User: The target is YjqA, an uncharacterized Bacillus subtilis protein: MGFIDGLLGNASTLSTAAVQEELAHILLEGEKVEAAFKLVRDLIVFTDKRLILVDKQGITGKKTEFQSIPYKSISRFSVETAGRFDLDSELKIWISGAELPAVSKQFKKDESIYDIQKVLAAVCM

The starting binder is a nanobody: EVQLVESGGGLVQPGGSLRLSCAASGFIFEEYRMSWVRQAPGKGLEWIGRIDALEFESYNPSLKSLVTISRDNSKNTLYLQMNSLRAEDTATYYCARERRLPNTYTYVMDIWGQGTTVTVSS

Backbone model:
Amino acid sequence: MGFIDGLLGNASTLSTAAVQEELAHILLEGEKVEAAFKLVRDLIVFTDKRLILVDKQGITGKKTEFQSIPYKSISRFSVETAGRFDLDSELKIWISGAELPAVSKQFKKDESIYDIQKVLAAVCM
Amino acid sequence: EVQLVESGGGLVQPGGSLRLSCAASGFIFEEYRMSWVRQAPGKGLEWIGRIDALEFESYNPSLKSLVTISRDNSKNTLYLQMNSLRAEDTATYYCARERRLPNTYTYVMDIWGQGTTVTVSS
Repeated sequence: MGFIDGLLGNASTLSTAAVQEELAHILLEGEKVEAAFKLVRDLIVFTDKRLILVDKQGITGKKTEFQSIPYKSISRFSVETAGRFDLDSELKIWISGAELPAVSKQFKKDESIYDIQKVLAAVCM
Repeated sequence: EVQLVESGGGLVQPGGSLRLSCAASGFIFEEYRMSWVRQAPGKGLEWIGRIDALEFESYNPSLKSLVTISRDNSKNTLYLQMNSLRAEDTATYYCARERRLPNTYTYVMDIWGQGTTVTVSS
């Protein structure tokens, strides 16, 4: 039973089986994807071991960054909602010792930010 | 019985647009990468692009501005949107399933559809 499924029900916006297969080259043997959220060019992936951020960068999308963040290194996170006529929101995640956020992700009319925030709370405490 | 069936081909005028569909059956569609490939008369196969199981797209650079690949996992259907078509885009268009080879990170196209023909002509 996955920790995240047991706590939050079905929080993922992607099939965890699909993510497990596509990230086979990044995941450790036996490492399980527990939740995954797709943004326009990015993935936010929670495993039983770490947070993995998949970032498709550049105008052409030719480069992909895989950033692993141990849950213990996450020092704080925030959700900022947009103003009245701008329905966007922003998730920021800091790691220990960093002045600037390690992660800053925009959500345009996408309420999955709140599910992601709940998963962050669950895995960080 | 794993099957891929393309549809939506036909005659279109230069400058026109066309959307092709590929209906998949017999496998868990959302877990596989899917590709479009075309073959002009008398020519070899030309890879158009792919959409992976996470819905990230990759394209042949020479075709990137002309095509868009998408998928609808709830309908087990792959799509190819083509715009600003030219006579040189006349071809048979195939969808293909990509499968990762065991113990590698290499993908191969293991299942192909029969193809649908697009003719761009006045």

Where do they meet?

Expert: Mainly along a target helix carrying the acidic E21 and E22, and on neighboring strands bearing K38, L43 and K56. All three of the nanobody's binding loops, CDR1 to CDR3, take part. Numbering is sequential along each chain, with no antibody scheme. Every structure and binding effect here is predicted by computation, not measured.

User: Taking the start as the parent sequence, what does L54→D + F56→Y + R100→N do?

Expert: In CDR2, L54 rests against target V19, E22 and L43, and F56 against L43 and K56. In CDR3, R100 forms a salt bridge with target E21. Predicted affinity is lower, so the parent sequence stays. The variant cannot be placed reliably, but putting a charge on a greasy patch and removing a salt bridge could both be costly.

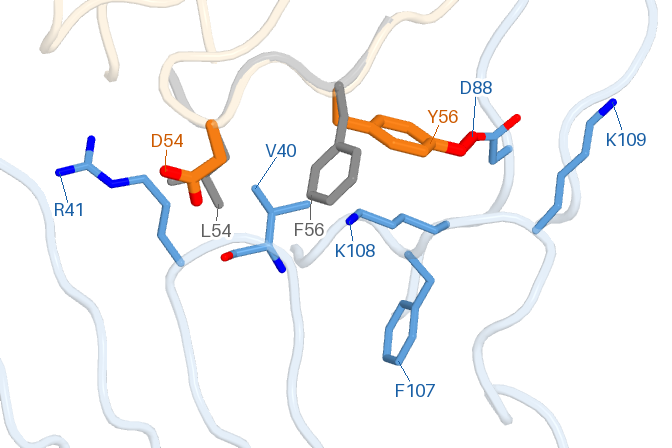
F56→Y + L54→D, with the old binder overlaid on the new pose, old side chains gray, new ones orange, and target V40, R41, D88 and F107 to K109 blue. Only one of the repeated predictions is pictured each time, with dashes for its possible hydrogen bonds; the description keeps to bonds found in a majority of the models.

User: What about A53→L + L54→H?

Expert: A53, beside L54 in CDR2, touches target A18 and E22, and its backbone hydrogen-bonds to E22. The pair is predicted to impair binding and is dropped. The new geometry is uncertain; leucine may crowd the helix, or histidine may suit L54's nonpolar partners poorly.

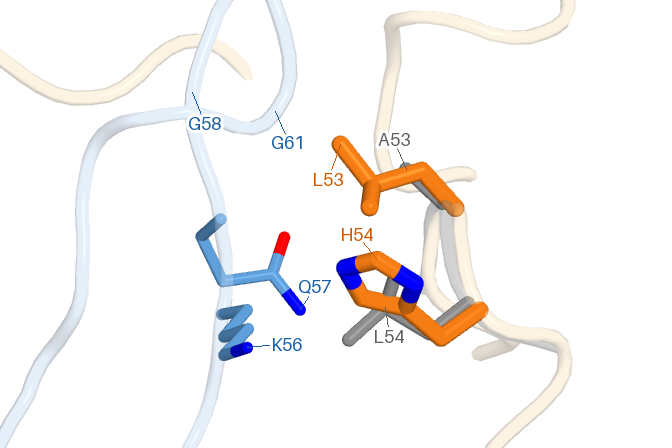
A53→L + L54→H near target K56, Q57, G58 and G61, with the old binder overlaid on the new pose.

User: And A53→Y + Y105→V?

Expert: A53 sits against the helix, while Y105 in CDR3 lies on target A24 and H25. This variant is predicted to bind more weakly and is set aside. Without a dependable structure, I can only suggest that tyrosine is too bulky at 53 or valine too short at 105.

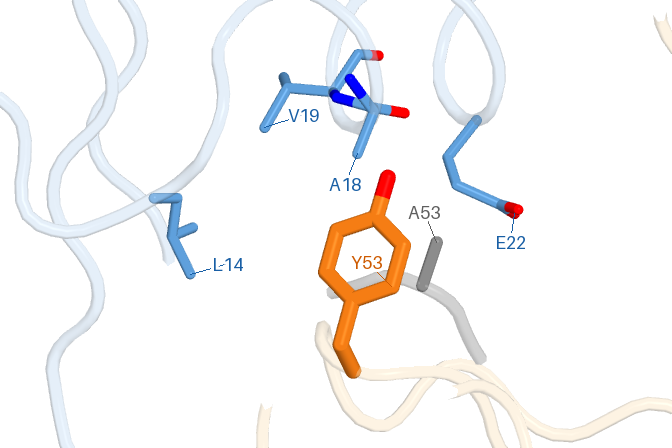
A53→Y with target L14, A18, V19 and E22.

User: How does E30→T + R33→K fare in CDR1?

Expert: E30 touches target S15, and R33 lies against target E22 in a salt bridge. Predicted affinity is lower, and neither mutation is kept. The new contacts are unresolved. Lysine keeps the charge but may lack the reach and hydrogen-bonding geometry of arginine.

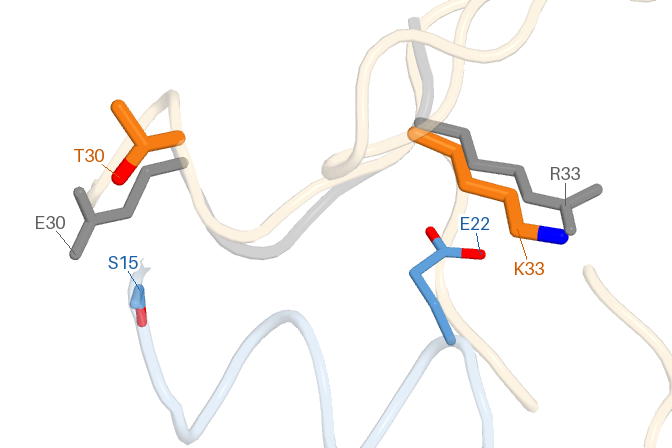
E30→T + R33→K with target S15 and E22.

User: What happens with E30→F + Y107→H?

Expert: E30 meets target S15, while Y107 in CDR3 only grazes target E21 and E22. Predicted affinity is about the same, so the parent sequence stands. No trustworthy pose emerges, though the result hints that neither original side chain contributes much.

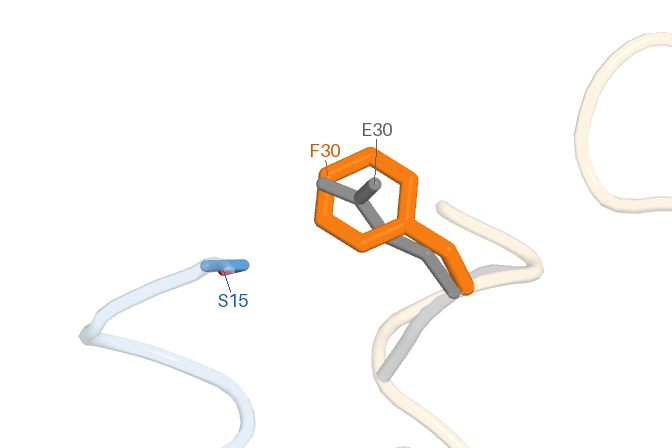
E30→F with target S15.

User: And R33→D + F56→E + R100→K?

Expert: The arginines pair with target E22 and E21, and F56 covers target L43 and K56. This step is predicted to impair binding and is discarded. Its placement is uncertain, but aspartate could repel E22, and glutamate gives up the ring's nonpolar surface.

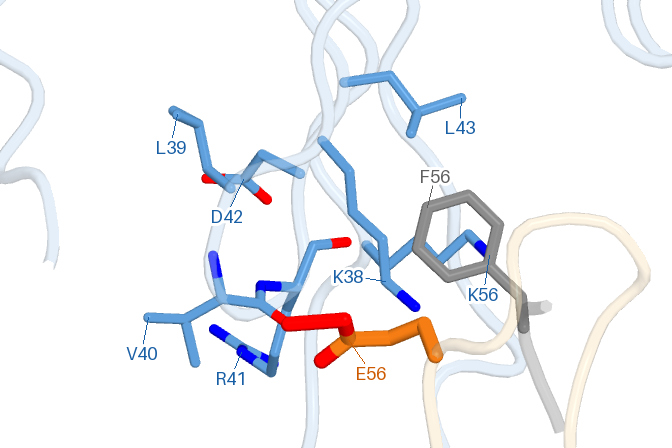
F56→E with target K38 through L43, and K56.

User: What does Y107→W do alone?

Expert: The tyrosine just brushes target E21 and E22. With tryptophan, predicted affinity is higher, and this becomes the parent sequence. W107 rests against both glutamates, while binder E31 gains contact with target S15, and R100 with target A24. In this setting, the larger ring may help by covering the glutamates' carbon stems.

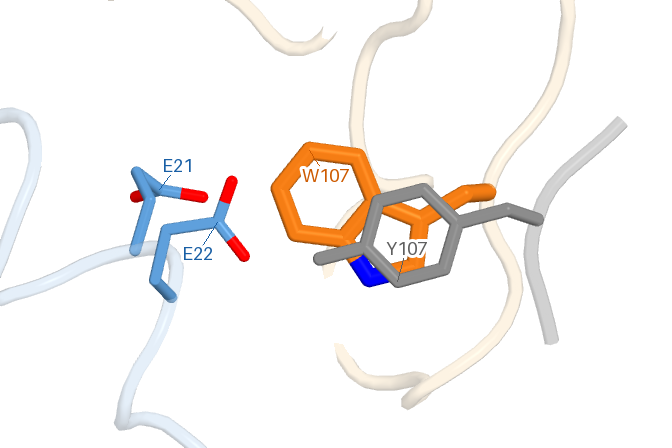
Y107→W with target E21 and E22.

User: How about D52→R + R100→F + W107→H?

Expert: D52 in CDR2 touches target E22 despite their like charges. R100 reaches target E21 and A24, and W107 lies over both glutamates. The variant is predicted to bind far more weakly and is dropped. It has no reliable pose, but any relief of repulsion at 52 may be outweighed by arginine's bulk, the lost salt bridge or the smaller ring at 107.

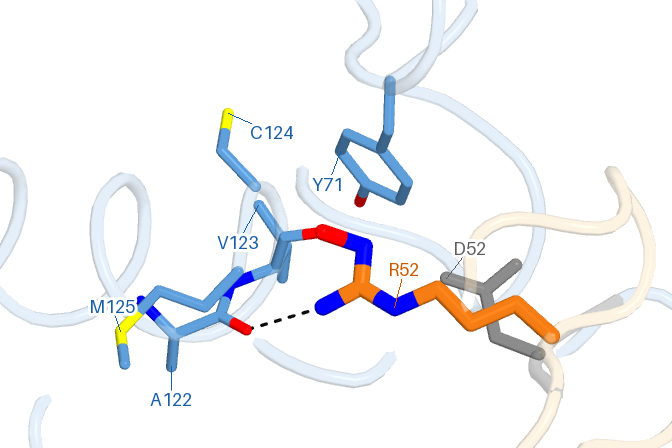
D52→R near target Y71 and A122 to M125, with the old binder overlaid on the new pose.

User: And F56→W + W107→Y?

Expert: In this parent sequence, F56 contacts target V54 and K56, and W107 the two glutamates. Predicted affinity is essentially unchanged, and neither mutation carries forward. W56 keeps the same partners, while Y107 hardly reaches its own. Elsewhere, binder E31 shifts from target S15 and A18 to A17, A53 gains target A18, and L54 gains target L14. These gains and losses may cancel.

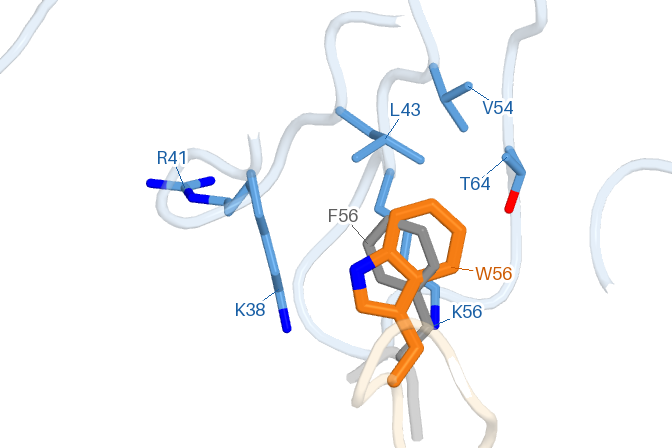
F56→W with target K38, R41, L43, V54, K56 and T64.

User: What about L54→I + E55→L?

Expert: L54 contacts target V19, E22 and L43, while its CDR2 neighbor E55 now only skims target K38. The pair is predicted to improve binding slightly and joins the parent sequence. I54 keeps those partners and adds target L14, and L55 rests on L14 and K38. Binder E30 also replaces E31 in packing against target S15. Broader nonpolar contact plausibly helps, though neither mutation can take sole credit.

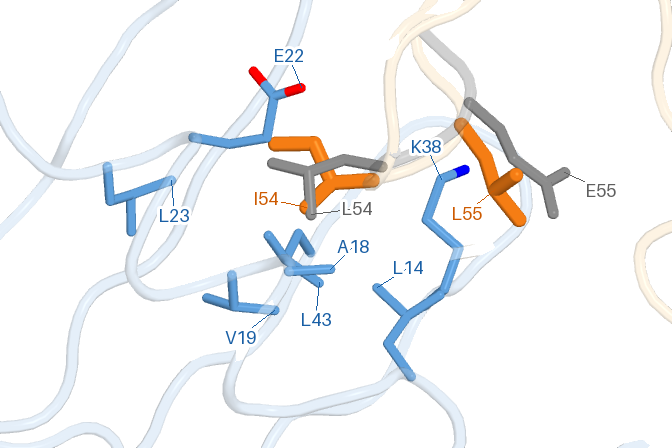
L54→I + E55→L with target L14, A18, V19, E22, L23, K38 and L43.

User: What comes of S58→D + R100→H?

Expert: S58 in CDR2 has no stable partner, whereas R100 bridges to target E21 and touches A24. Predicted affinity is lower, so both are left out. D58 gains a salt bridge with target K56, but H100 merely touches E21. Binder Y105 loses target A24, and E31 its hydrogen bond to target S15. Mostly neutral histidine probably gives up more than the new bridge supplies.

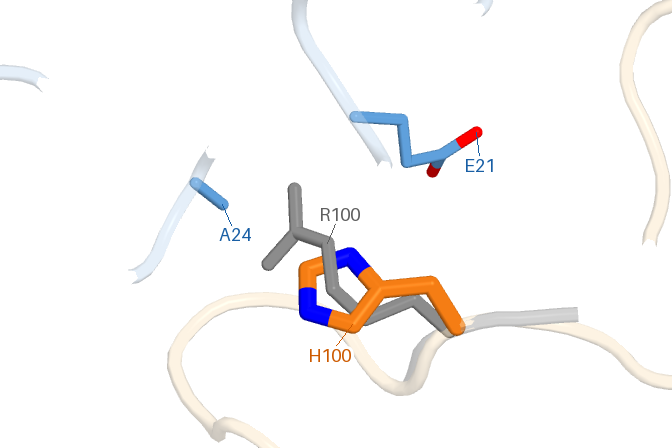
R100→H with target E21 and A24.

User: And N103→G?

Expert: This CDR3 residue makes no lasting contact with the target. Predicted affinity stays about level, and N103 is retained. Glycine finds no partner either, which may explain the tolerance. Binder F56 gains target R41, while E31 loses its hydrogen bond to target S15.

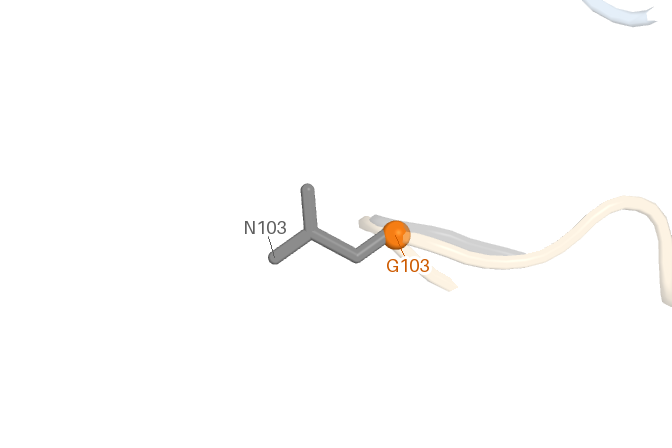
N103→G, with no target residue close enough to draw.

User: What does W107→Y do by itself here?

Expert: W107 still lies against target E21 and E22. The reversal is predicted to leave binding about the same, so tryptophan stays. Tyrosine makes only glancing contact, R100 loses target A24, and E31 loses its hydrogen bond to target S15. The contacts do not explain why this costs so little; tryptophan's earlier advantage may depend on the surrounding sequence.

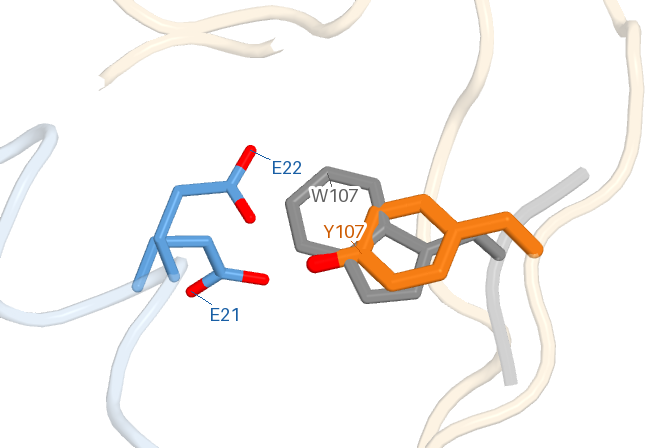
W107→Y with target E21 and E22.

User: How does R33→N + D52→H + Y105→V turn out?

Expert: R33 and D52 both meet target E22, and Y105 covers target A24 and H25. Predicted affinity is far lower, leaving the parent sequence in place. The pose is too uncertain to interpret, but removing a salt bridge and an aromatic contact could loosen two holds on the same helix.

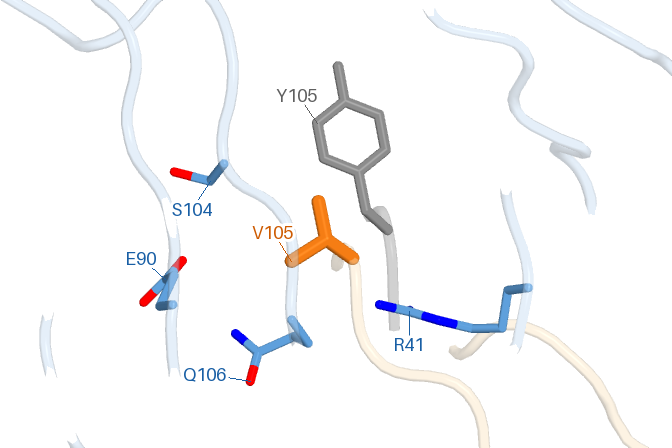
Y105→V near target R41, E90, S104 and Q106, with the old binder overlaid on the new pose.

User: And A53→G + I54→L?

Expert: A53 touches target A18 and E22, and I54 touches target L14, V19, E22 and L43. The variant is predicted to bind slightly more tightly and becomes the parent sequence. G53 keeps only the backbone hydrogen bond to E22, and L54 gives up L14. Fewer contacts do not explain a gain, though glycine might let the loop settle more comfortably. Isoleucine at 54 appears dispensable.

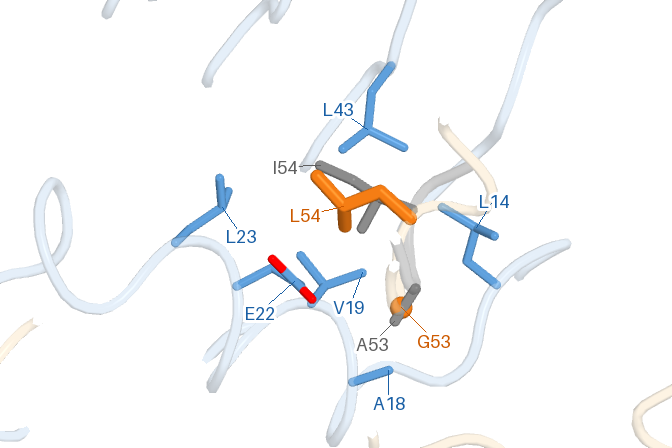
A53→G + I54→L with target L14, A18, V19, E22, L23 and L43.

User: What about E31→Y + R100→N?

Expert: E31 in CDR1 touches target A17, and R100 engages target E21 and A24. This step is predicted to impair binding greatly and is not kept. Y31 still meets A17, while N100 offers only a hydrogen bond to E21. Losing arginine's charge and reach is the likely cause, although a cost from Y31 cannot be excluded.

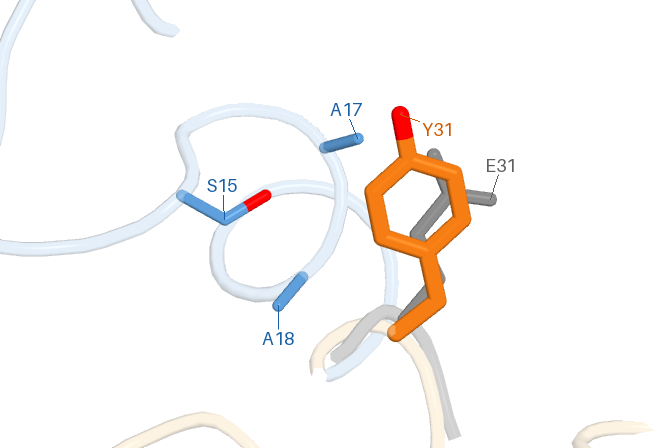
E31→Y with target S15, A17 and A18.

User: And R33→H + R100→L?

Expert: These arginines form the salt bridges to target E22 and E21, respectively. Without them the nanobody is predicted to bind far more weakly, so both stay. No dependable arrangement emerges, but neither replacement is likely to balance an acidic side chain.

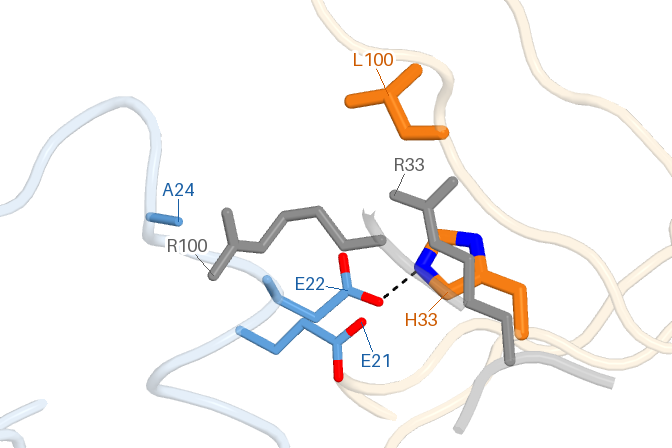
R33→H + R100→L with target E21, E22 and A24.

User: What does S58→Y + T106→E + V108→A do?

Expert: Neither S58 in CDR2 nor T106 and V108 in CDR3 touch the target consistently. Predicted affinity is slightly higher, and all three mutations are kept. Y58 hydrogen-bonds to target K56, while E106 and A108 remain without steady partners. Tyrosine's longer reach is a plausible reason, but indirect effects on CDR3 are also possible.

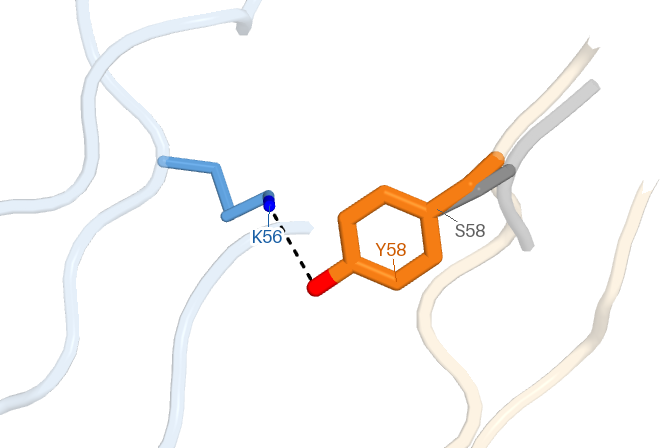
S58→Y with target K56.

User: Which design ranks highest overall?

Expert: The one from that step: EVQLVESGGGLVQPGGSLRLSCAASGFIFEEYRMSWVRQAPGKGLEWIGRIDGLLFEYYNPSLKSLVTISRDNSKNTLYLQMNSLRAEDTATYYCARERRLPNTYEWAMDIWGQGTTVTVSS

It differs from the start by A53→G + E55→L + S58→Y + T106→E + Y107→W + V108→A. Its predicted affinity is far higher, and its interface is modelled with moderate confidence.

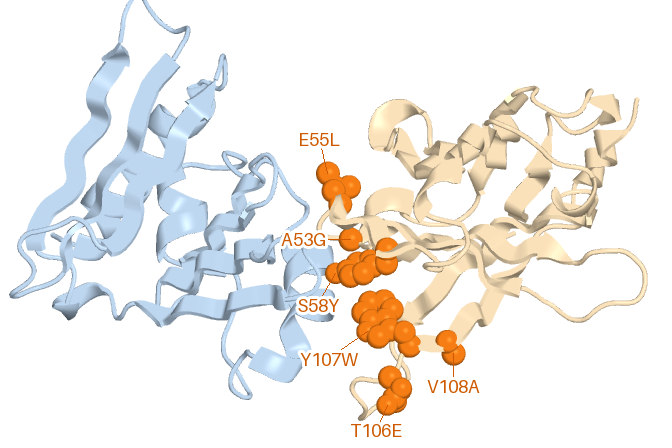
The whole final complex, with the target pale blue, the binder pale orange and side chains that differ from the start as orange spheres.

User: What does this target want from a binder?

Expert: The predictions favor arginines at binder positions 33 and 100, paired with target E22 and E21. Every step replacing either has lower predicted affinity, even with lysine, although each also includes other mutations.

Around those salt bridges, they favor aromatic rings: Y105 over target A24 and H25, and W107 over the glutamates, though tyrosine at 107 does about as well in later variants. In CDR2, they favor a small residue at 53 with its backbone bonded to target E22, leucine or isoleucine at 54 against target V19 and L43, and leucine at 55 beside target L14. Phenylalanine or tryptophan suits 56, over target V54 and K56, and tyrosine at 58 can add a hydrogen bond to K56.

The changes to avoid, judging from combined mutations, are removing either arginine, adding bulk at 53, placing acids at 54 or 56, and shrinking Y105 to valine. D52 looks mismatched beside target E22, yet neither step that replaces it gives predicted support for doing so.